Minibinder design against a bacterial lineage-specific thermal regulator protein

A tyrosine projects from a helix at the heart of this site on the lineage-specific thermal regulator protein, a bacterial target. A glutamate and an arginine flank it, and nearby strands and a loop present a tryptophan, a lysine and a threonine.

Target sequence: MATENLEKEMNRGFLQLVILIVLETPMYGYMMMKNMQEKGAVIEESTLYPLMRRLESQGLLTSRWDTSENKARKYYQITEEGKVVRDKLADIVRKQFMLVEKLKGGDIK

Starting binder sequence: SPELRSLISQYSRAVRAYENREENGSGEFLSFIGWGDDDDDDDDVVDLQFLDIKSYFTKKILSLLQ

Folding the sequences together gives this model.
Amino acid sequence: MATENLEKEMNRGFLQLVILIVLETPMYGYMMMKNMQEKGAVIEESTLYPLMRRLESQGLLTSRWDTSENKARKYYQITEEGKVVRDKLADIVRKQFMLVEKLKGGDIK
Amino acid sequence: SPELRSLISQYSRAVRAYENREENGSGEFLSFIGWGDDDDDDDDVVDLQFLDIKSYFTKKILSLLQ
Repeated sequence: MATENLEKEMNRGFLQLVILIVLETPMYGYMMMKNMQEKGAVIEESTLYPLMRRLESQGLLTSRWDTSENKARKYYQITEEGKVVRDKLADIVRKQFMLVEKLKGGDIK
Repeated sequence: SPELRSLISQYSRAVRAYENREENGSGEFLSFIGWGDDDDDDDDVVDLQFLDIKSYFTKKILSLLQ
């Protein structure tokens, strides 16, 4: 119970960073989920879709519809503003990891 | 026009797949919109996905009628 709530809170910003990293290459939903799964991240569409809508509304993602081949696929891609945010978030995550290791007494030799 | 007829056909398919989801699951609809056919979908999220595609198709169709 307490662990699940804390994990949710920790993952909030991290998952948005992951989305911004993956979408350097234009992808639609299934492509994203398969790409993430191949790298060891299994994330459900019910988690991804609301986040992608939010990132788009903030101008960090852009999208286009492809209605060819009797399908309706929405491709997402990171914007230039999104790349700036992505790089800042990546630096924050790196610094947080380093802090945790220092507090545990971990040394990098 | 052939473009307009194609859009109407695609939208009709999406609507039918969405409306039939209670009996057939969301998989046909989700596959049509490029998300795959996951059995454990959140109904609220699927509804949101339908609203988004409805907005796209209706806006596109209206633009071709003008």

The 66-residue binder began with its third helix lying across the target's Tyr49, Arg53 and Trp65. A binder loop placed Trp35 among the target's Gly29, Met33, Glu45, Leu48, Tyr49 and Met52, while the first two helices reached the target loop running from Thr67 to Ala72. All structures and binding effects described here came from computation, and none was checked by experiment. Each step applied mutations to the binder and compared the result with the reference, the best design up to that point.

Step 1. F57H was predicted to destabilize the complex severely. Phe57, in the binder's third helix, had rested against the target's Ala72, and with histidine there the binder could not be placed with confidence. Histidine keeps a ring but is smaller and more polar, which probably suited the alanine's methyl group poorly. The starting design remained the reference.

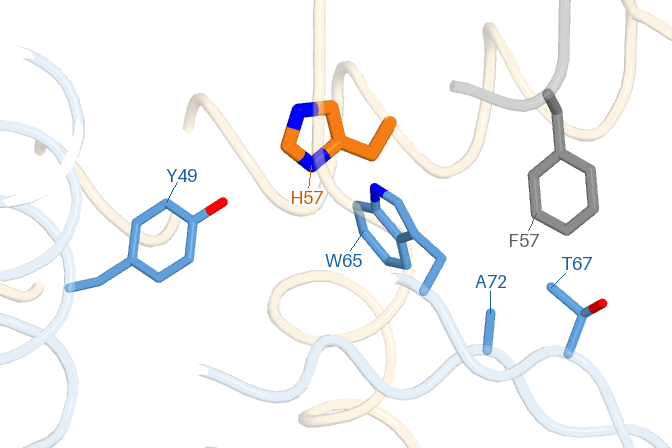
F57H overlaid on the earlier pose near the target's Tyr49, Trp65, Thr67 and Ala72, with the old side chain in gray, the new one in orange and target residues in blue. Here and below, any dashes link polar atoms that lie close in one sampled model; the description keeps to bonds found in a majority of the models.

Step 2. A large predicted destabilization followed I33T, and the mutation was dropped. Ile33, in the binder's second helix, had only grazed the target's Ala72, Arg73 and Lys74, yet the threonine variant had no reliable binding arrangement. Such light contacts did not explain the result. A polar side chain may have disturbed the binder's own packing just ahead of Gly34 and Trp35.

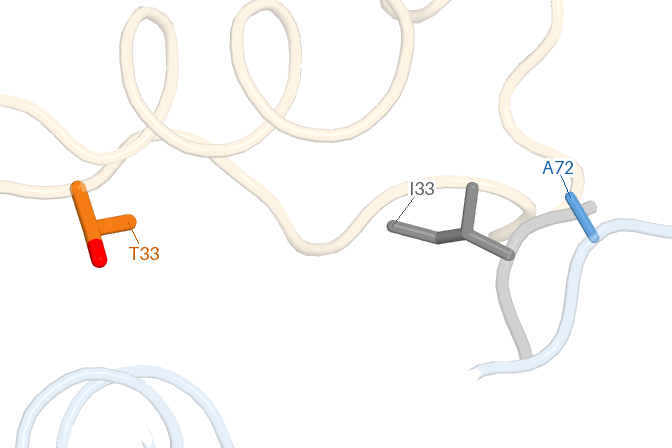
I33T overlaid on the earlier pose beside the target's Ala72.

Step 3. Q49E was predicted to destabilize the complex greatly. Gln49, in the binder's third helix, had hydrogen-bonded to the target's Glu45 and lain against Tyr49. The glutamate lost that bond but gained one to Tyr49 and a salt bridge with the target's Lys74, while binder Phe32 lost its backbone hydrogen bond to Ala72. A negative charge so near Glu45 may have cost more than the new pairings returned. Glutamine was kept.

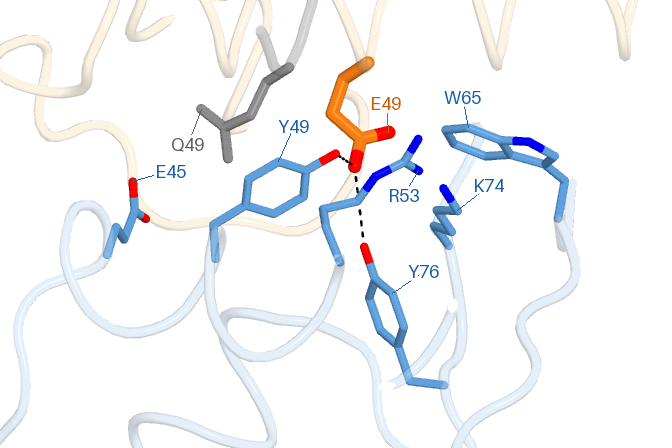
Q49E among the target's Glu45, Tyr49, Arg53, Trp65, Lys74 and Tyr76.

Step 4. Together, Q10L, W35F and L48D were predicted to be strongly destabilizing, and none was carried forward. In the binder's first helix, Leu10 traded a hydrogen bond to the target's Thr67 backbone for packing on Thr67, Asn70 and Lys71. In the third, Asp48 replaced packing on the target's Tyr49 and Arg53 with a salt bridge to Arg53. Phe35 still met Gly29, Glu45 and Tyr49, but no longer reached the target's Met33, Leu48 or Met52. An underfilled hydrophobic pocket was a plausible cause, although this step could not separate the mutations.

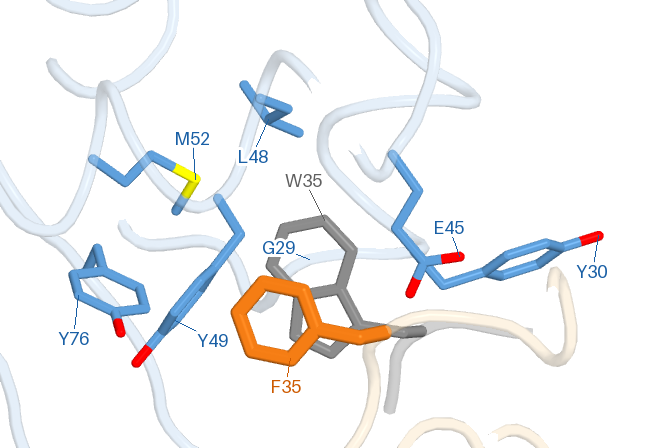
W35F with the target's Gly29, Tyr30, Glu45, Leu48, Tyr49, Met52 and Tyr76.

Step 5. The combination of R5E, L48A and I53V was predicted to stabilize the complex and became the reference. Binder position 5, in the first helix, had no lasting target contact with either side chain. In the third helix, Ala48 only brushed the target's Tyr49 and Arg53, and Val53 kept the packing on Trp65 while giving up Ala72. Binder Asp52 gained packing and a salt bridge with the target's Lys74. The smaller side chains may have let the helix settle differently, but no single mutation could be credited.

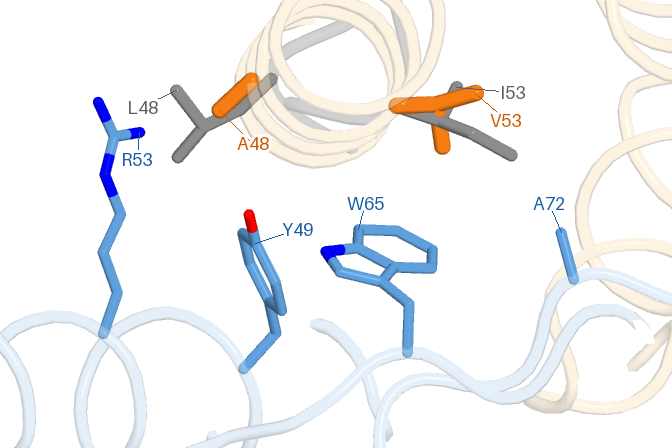
L48A and I53V facing the target's Tyr49, Arg53, Trp65 and Ala72.

Step 6. With D52K, the complex was predicted to be far less stable. Asp52, in the binder's third helix, had paired with the target's Lys74, and reversing its charge left the binder without a dependable pose. A lysine would face both Lys74 and the nearby Arg53, so repulsion was the likely reason. The aspartate stayed.

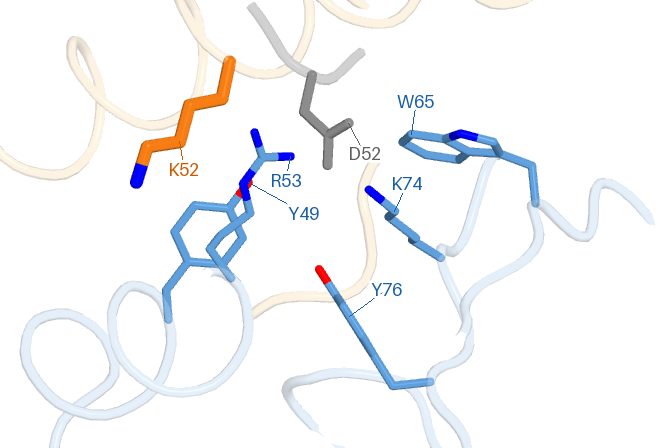
D52K near the target's Tyr49, Arg53, Trp65, Lys74 and Tyr76.

Step 7. A48I, Q49N and Y56F, all in the binder's third helix, were predicted to destabilize the complex by a wide margin and were discarded. Ile48 restored packing on the target's Tyr49 and Arg53. Asn49 preserved the glutamine's contacts with Glu45 and Tyr49, and Phe56 lay on Trp65 and Thr67 as the tyrosine had. Binder Asp52 lost its packing on the target's Lys74, but the contacts otherwise offered little explanation for so large an effect.

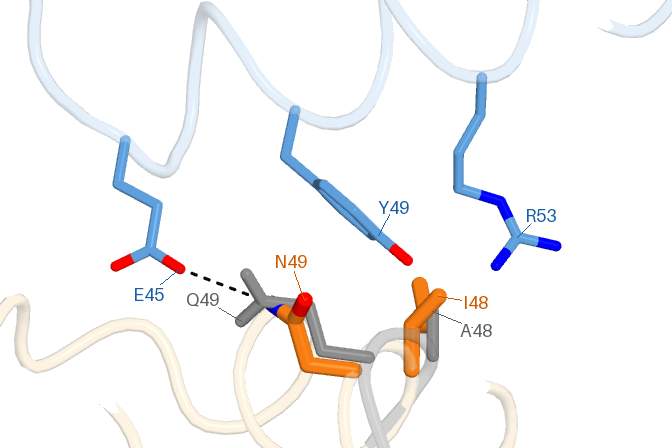
Q49N and A48I beside the target's Glu45, Tyr49 and Arg53.

Step 8. L30K left the predicted stability essentially unchanged. Leu30, in the binder's second helix, had leaned on the target's Glu45, and lysine kept that contact while adding a salt bridge. Charged groups must shed some water to pair, which may have cancelled the benefit. The reference retained leucine.

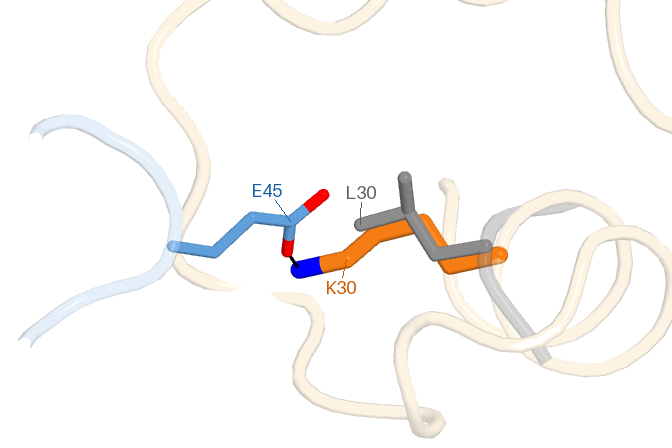
L30K next to the target's Glu45.

Step 9. D41V was predicted to stabilize the complex. Asp41 belonged to a run of aspartates in the binder's loop and made no persistent target contact in the reference, though in the starting design it had sat close to the like charge of Glu45. Valine packed against that target glutamate, and binder Asp42 gained a backbone hydrogen bond to the target's Ser46. Some contacts with the target's Asn70 to Ala72 were lost, while others formed at Thr67 and Asn70. Removing a negative charge probably let the loop approach more closely, and this design became the reference.

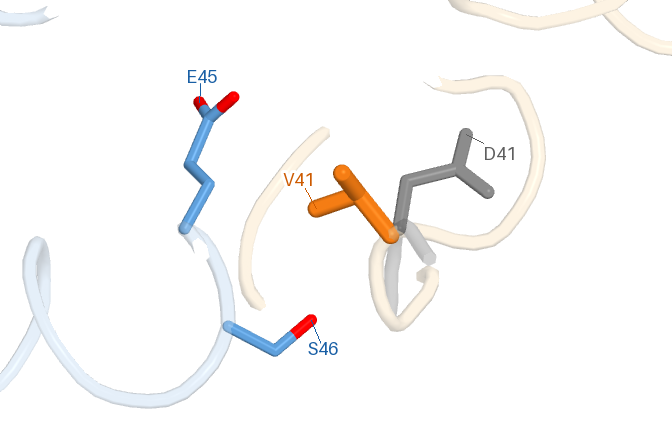
D41V alongside the target's Glu45 and Ser46.

Step 10. A large loss of stability was predicted for R13W, I33Q and Y56I, which were rejected. The mutations fell in the binder's first, second and third helices, respectively. Arg13 had been in glancing contact with the target's Asn70, Ile33 had skimmed Ala72 to Lys74, and Tyr56 had covered Trp65 and Thr67. No trustworthy pose emerged for the variant. A polar residue at position 33 echoed step 2, but either of the other mutations could have contributed.

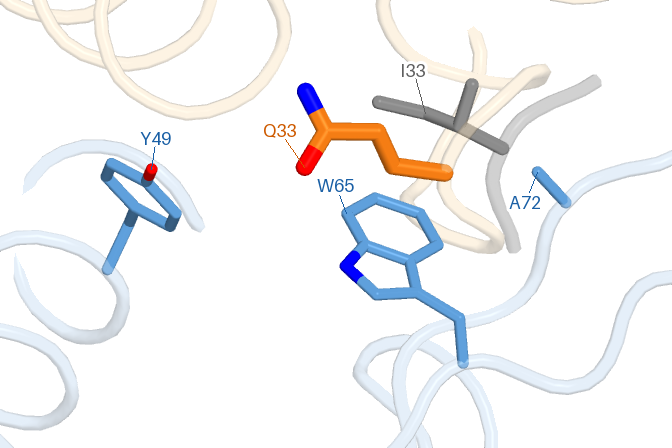
I33Q with the target's Tyr49, Trp65 and Ala72.

Step 11. V45E was predicted to destabilize the complex sharply. Val45, in the binder's third helix, had nestled against the target's Ser46, Tyr49 and Pro50. Glutamate stayed on Tyr49 and formed a salt bridge with Arg53, but left Ser46 and Pro50, and binder Asp42 also lost its hold on Ser46. A compact nonpolar side chain apparently suited this patch better than a long charged one, so valine remained.

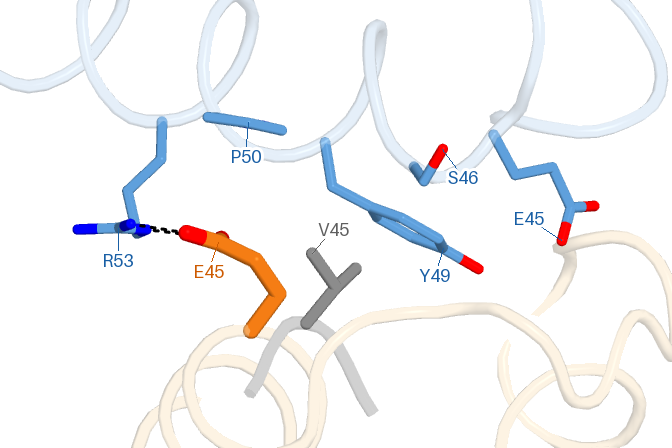
V45E among the target's Glu45, Ser46, Tyr49, Pro50 and Arg53.

Step 12. Q49M was predicted neither to stabilize nor to destabilize the complex appreciably, and it was not adopted. Methionine kept the glutamine's packing on the target's Tyr49 but gave up the hydrogen bond to Glu45. That bond therefore seemed replaceable, suggesting that the penalty in step 3 owed more to the added charge than to its loss.

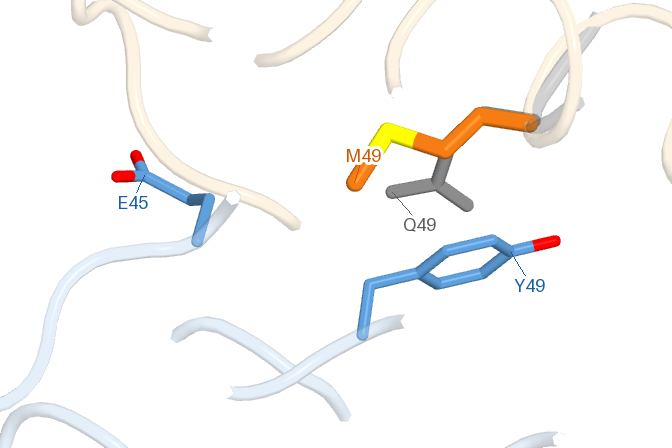
Q49M beside the target's Glu45 and Tyr49.

Step 13. W35F, V41D and Q49A together were predicted to be highly destabilizing, and the reference stood. They shrank the binder side chain in the pocket lined by the target's Met33, Leu48 and Met52, returned an acid to the position beside Glu45, and removed the glutamine that met Glu45 and Tyr49. The binder's placement became uncertain. Both variants containing W35F had now fared poorly, although neither tested it alone.

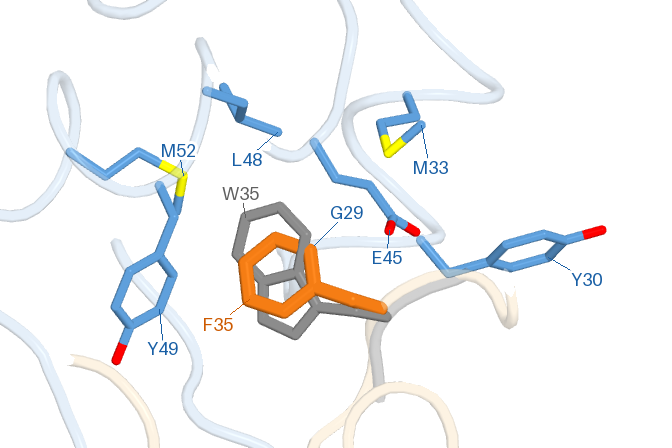
W35F with the target's Gly29, Tyr30, Met33, Glu45, Leu48, Tyr49 and Met52.

Step 14. On its own, Q10L was predicted to stabilize the complex, giving a new reference. Binder Gln10 had hydrogen-bonded to the backbone of the target's Thr67 and touched Asn70. Leucine instead packed on Thr67, Asn70 and Lys71, whose carbon atoms offer nonpolar surface despite their polar groups. Broader packing presumably outweighed the lost bond. The result also pointed to W35F or L48D as the trouble in step 4, though the background had since changed.

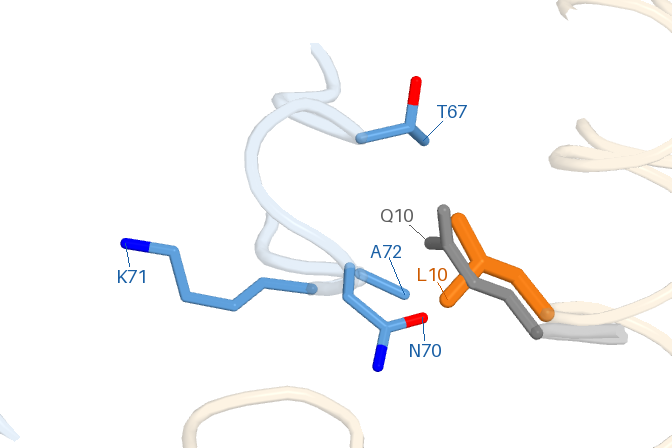
Q10L against the target's Thr67, Asn70, Lys71 and Ala72.

Step 15. Repeated on the new reference, Q49M made no clear difference to predicted stability. Methionine again lay on the target's Tyr49 without bonding to Glu45. Binder Phe32 gained contacts with the target's Lys71 and Ala72, while binder Leu10, Leu30 and Val45 each lost some packing. The changes seemed to balance, and glutamine was retained.

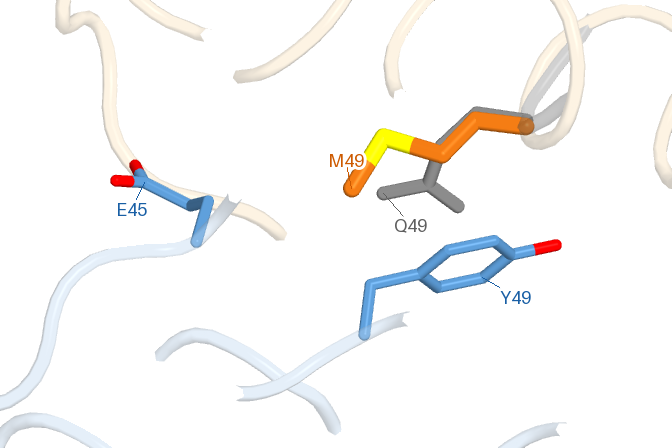
Q49M near the target's Glu45 and Tyr49.

Step 16. For S26P, I33V and F57L, the predicted stability was about level with the reference, which was kept. Position 26, in the binder's second helix, stayed clear of the target, and Val33 touched Ala72 to Lys74 as lightly as isoleucine had. Leu57 only grazed the target's Thr67, whereas phenylalanine had packed on Thr67 and Ala72. Set against steps 1 and 2, this suggested that nonpolar character mattered more than exact shape at positions 33 and 57, although the mutations could have offset one another.

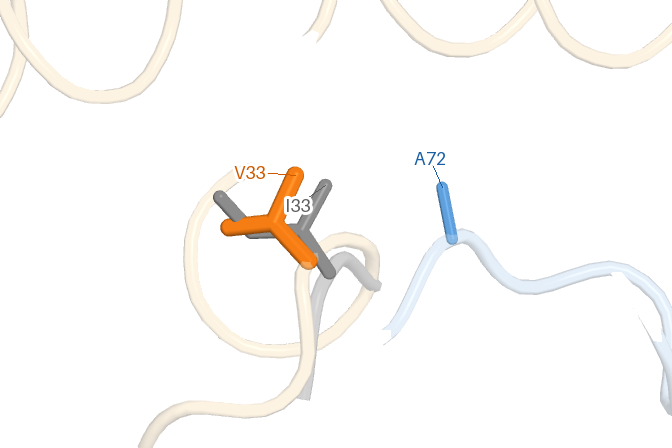
I33V next to the target's Ala72.

Step 17. The reversion V41D was predicted to destabilize the complex and was set aside. In place of valine's packing on the target's Glu45, aspartate brought a like charge close to it. Binder Asp42 lost its contacts with the target's Ser46, and Val45 came away from Pro50. Hydrogen bonds gained elsewhere did not appear to compensate, which supported the reading of step 9.

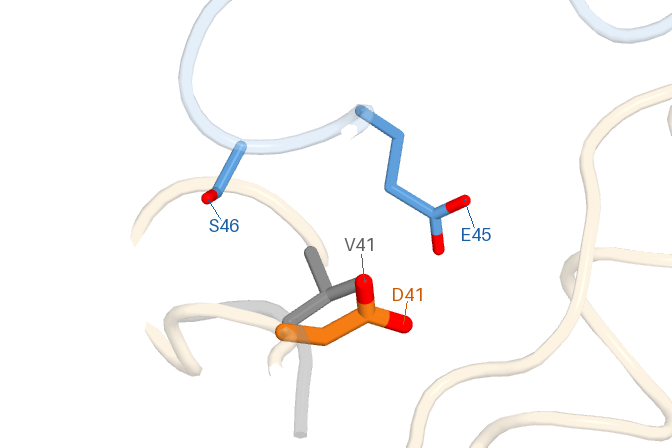
V41D beside the target's Glu45 and Ser46.

The best design overall was the reference from step 14, carrying R5E, Q10L, D41V, L48A and I53V. Its complex was predicted to be far more stable than the starting one, and its interface was modelled with confidence.

Final binder sequence: SPELESLISLYSRAVRAYENREENGSGEFLSFIGWGDDDDVDDDVVDAQFLDVKSYFTKKILSLLQ

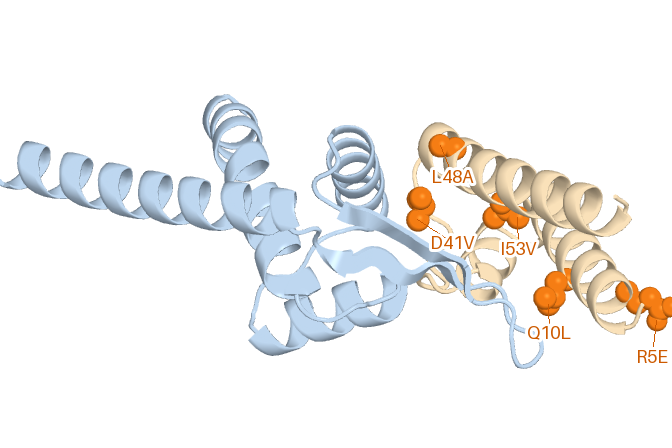
The whole final complex, with the target in pale blue, the binder in pale orange and the side chains that differ from the start as orange spheres.

The predictions favored a largely nonpolar binding face with a well-placed acid. Binder Trp35 filled the pocket formed by the target's Met33, Leu48, Tyr49 and Met52, beside a backbone hydrogen bond from Gly34 to the target's Tyr30. Phenylalanine there appeared only in poor combinations. Valine suited binder position 41 against Glu45 and position 45 against Ser46, Tyr49 and Pro50, while leucine suited position 10 on the Thr67 loop. Binder Asp52 paired with Lys74, and Val53 and Tyr56 covered Trp65. Position 49 accepted glutamine or methionine over the target's Tyr49, and alanine sufficed at position 48 as part of a combination.

The predictions disfavored acids at binder positions 41, 45 and 49, lysine at 52, and polar replacements at 33 and 57. A new salt bridge was no guarantee of improvement, especially where it displaced close packing or brought a negative charge near the target's Glu45.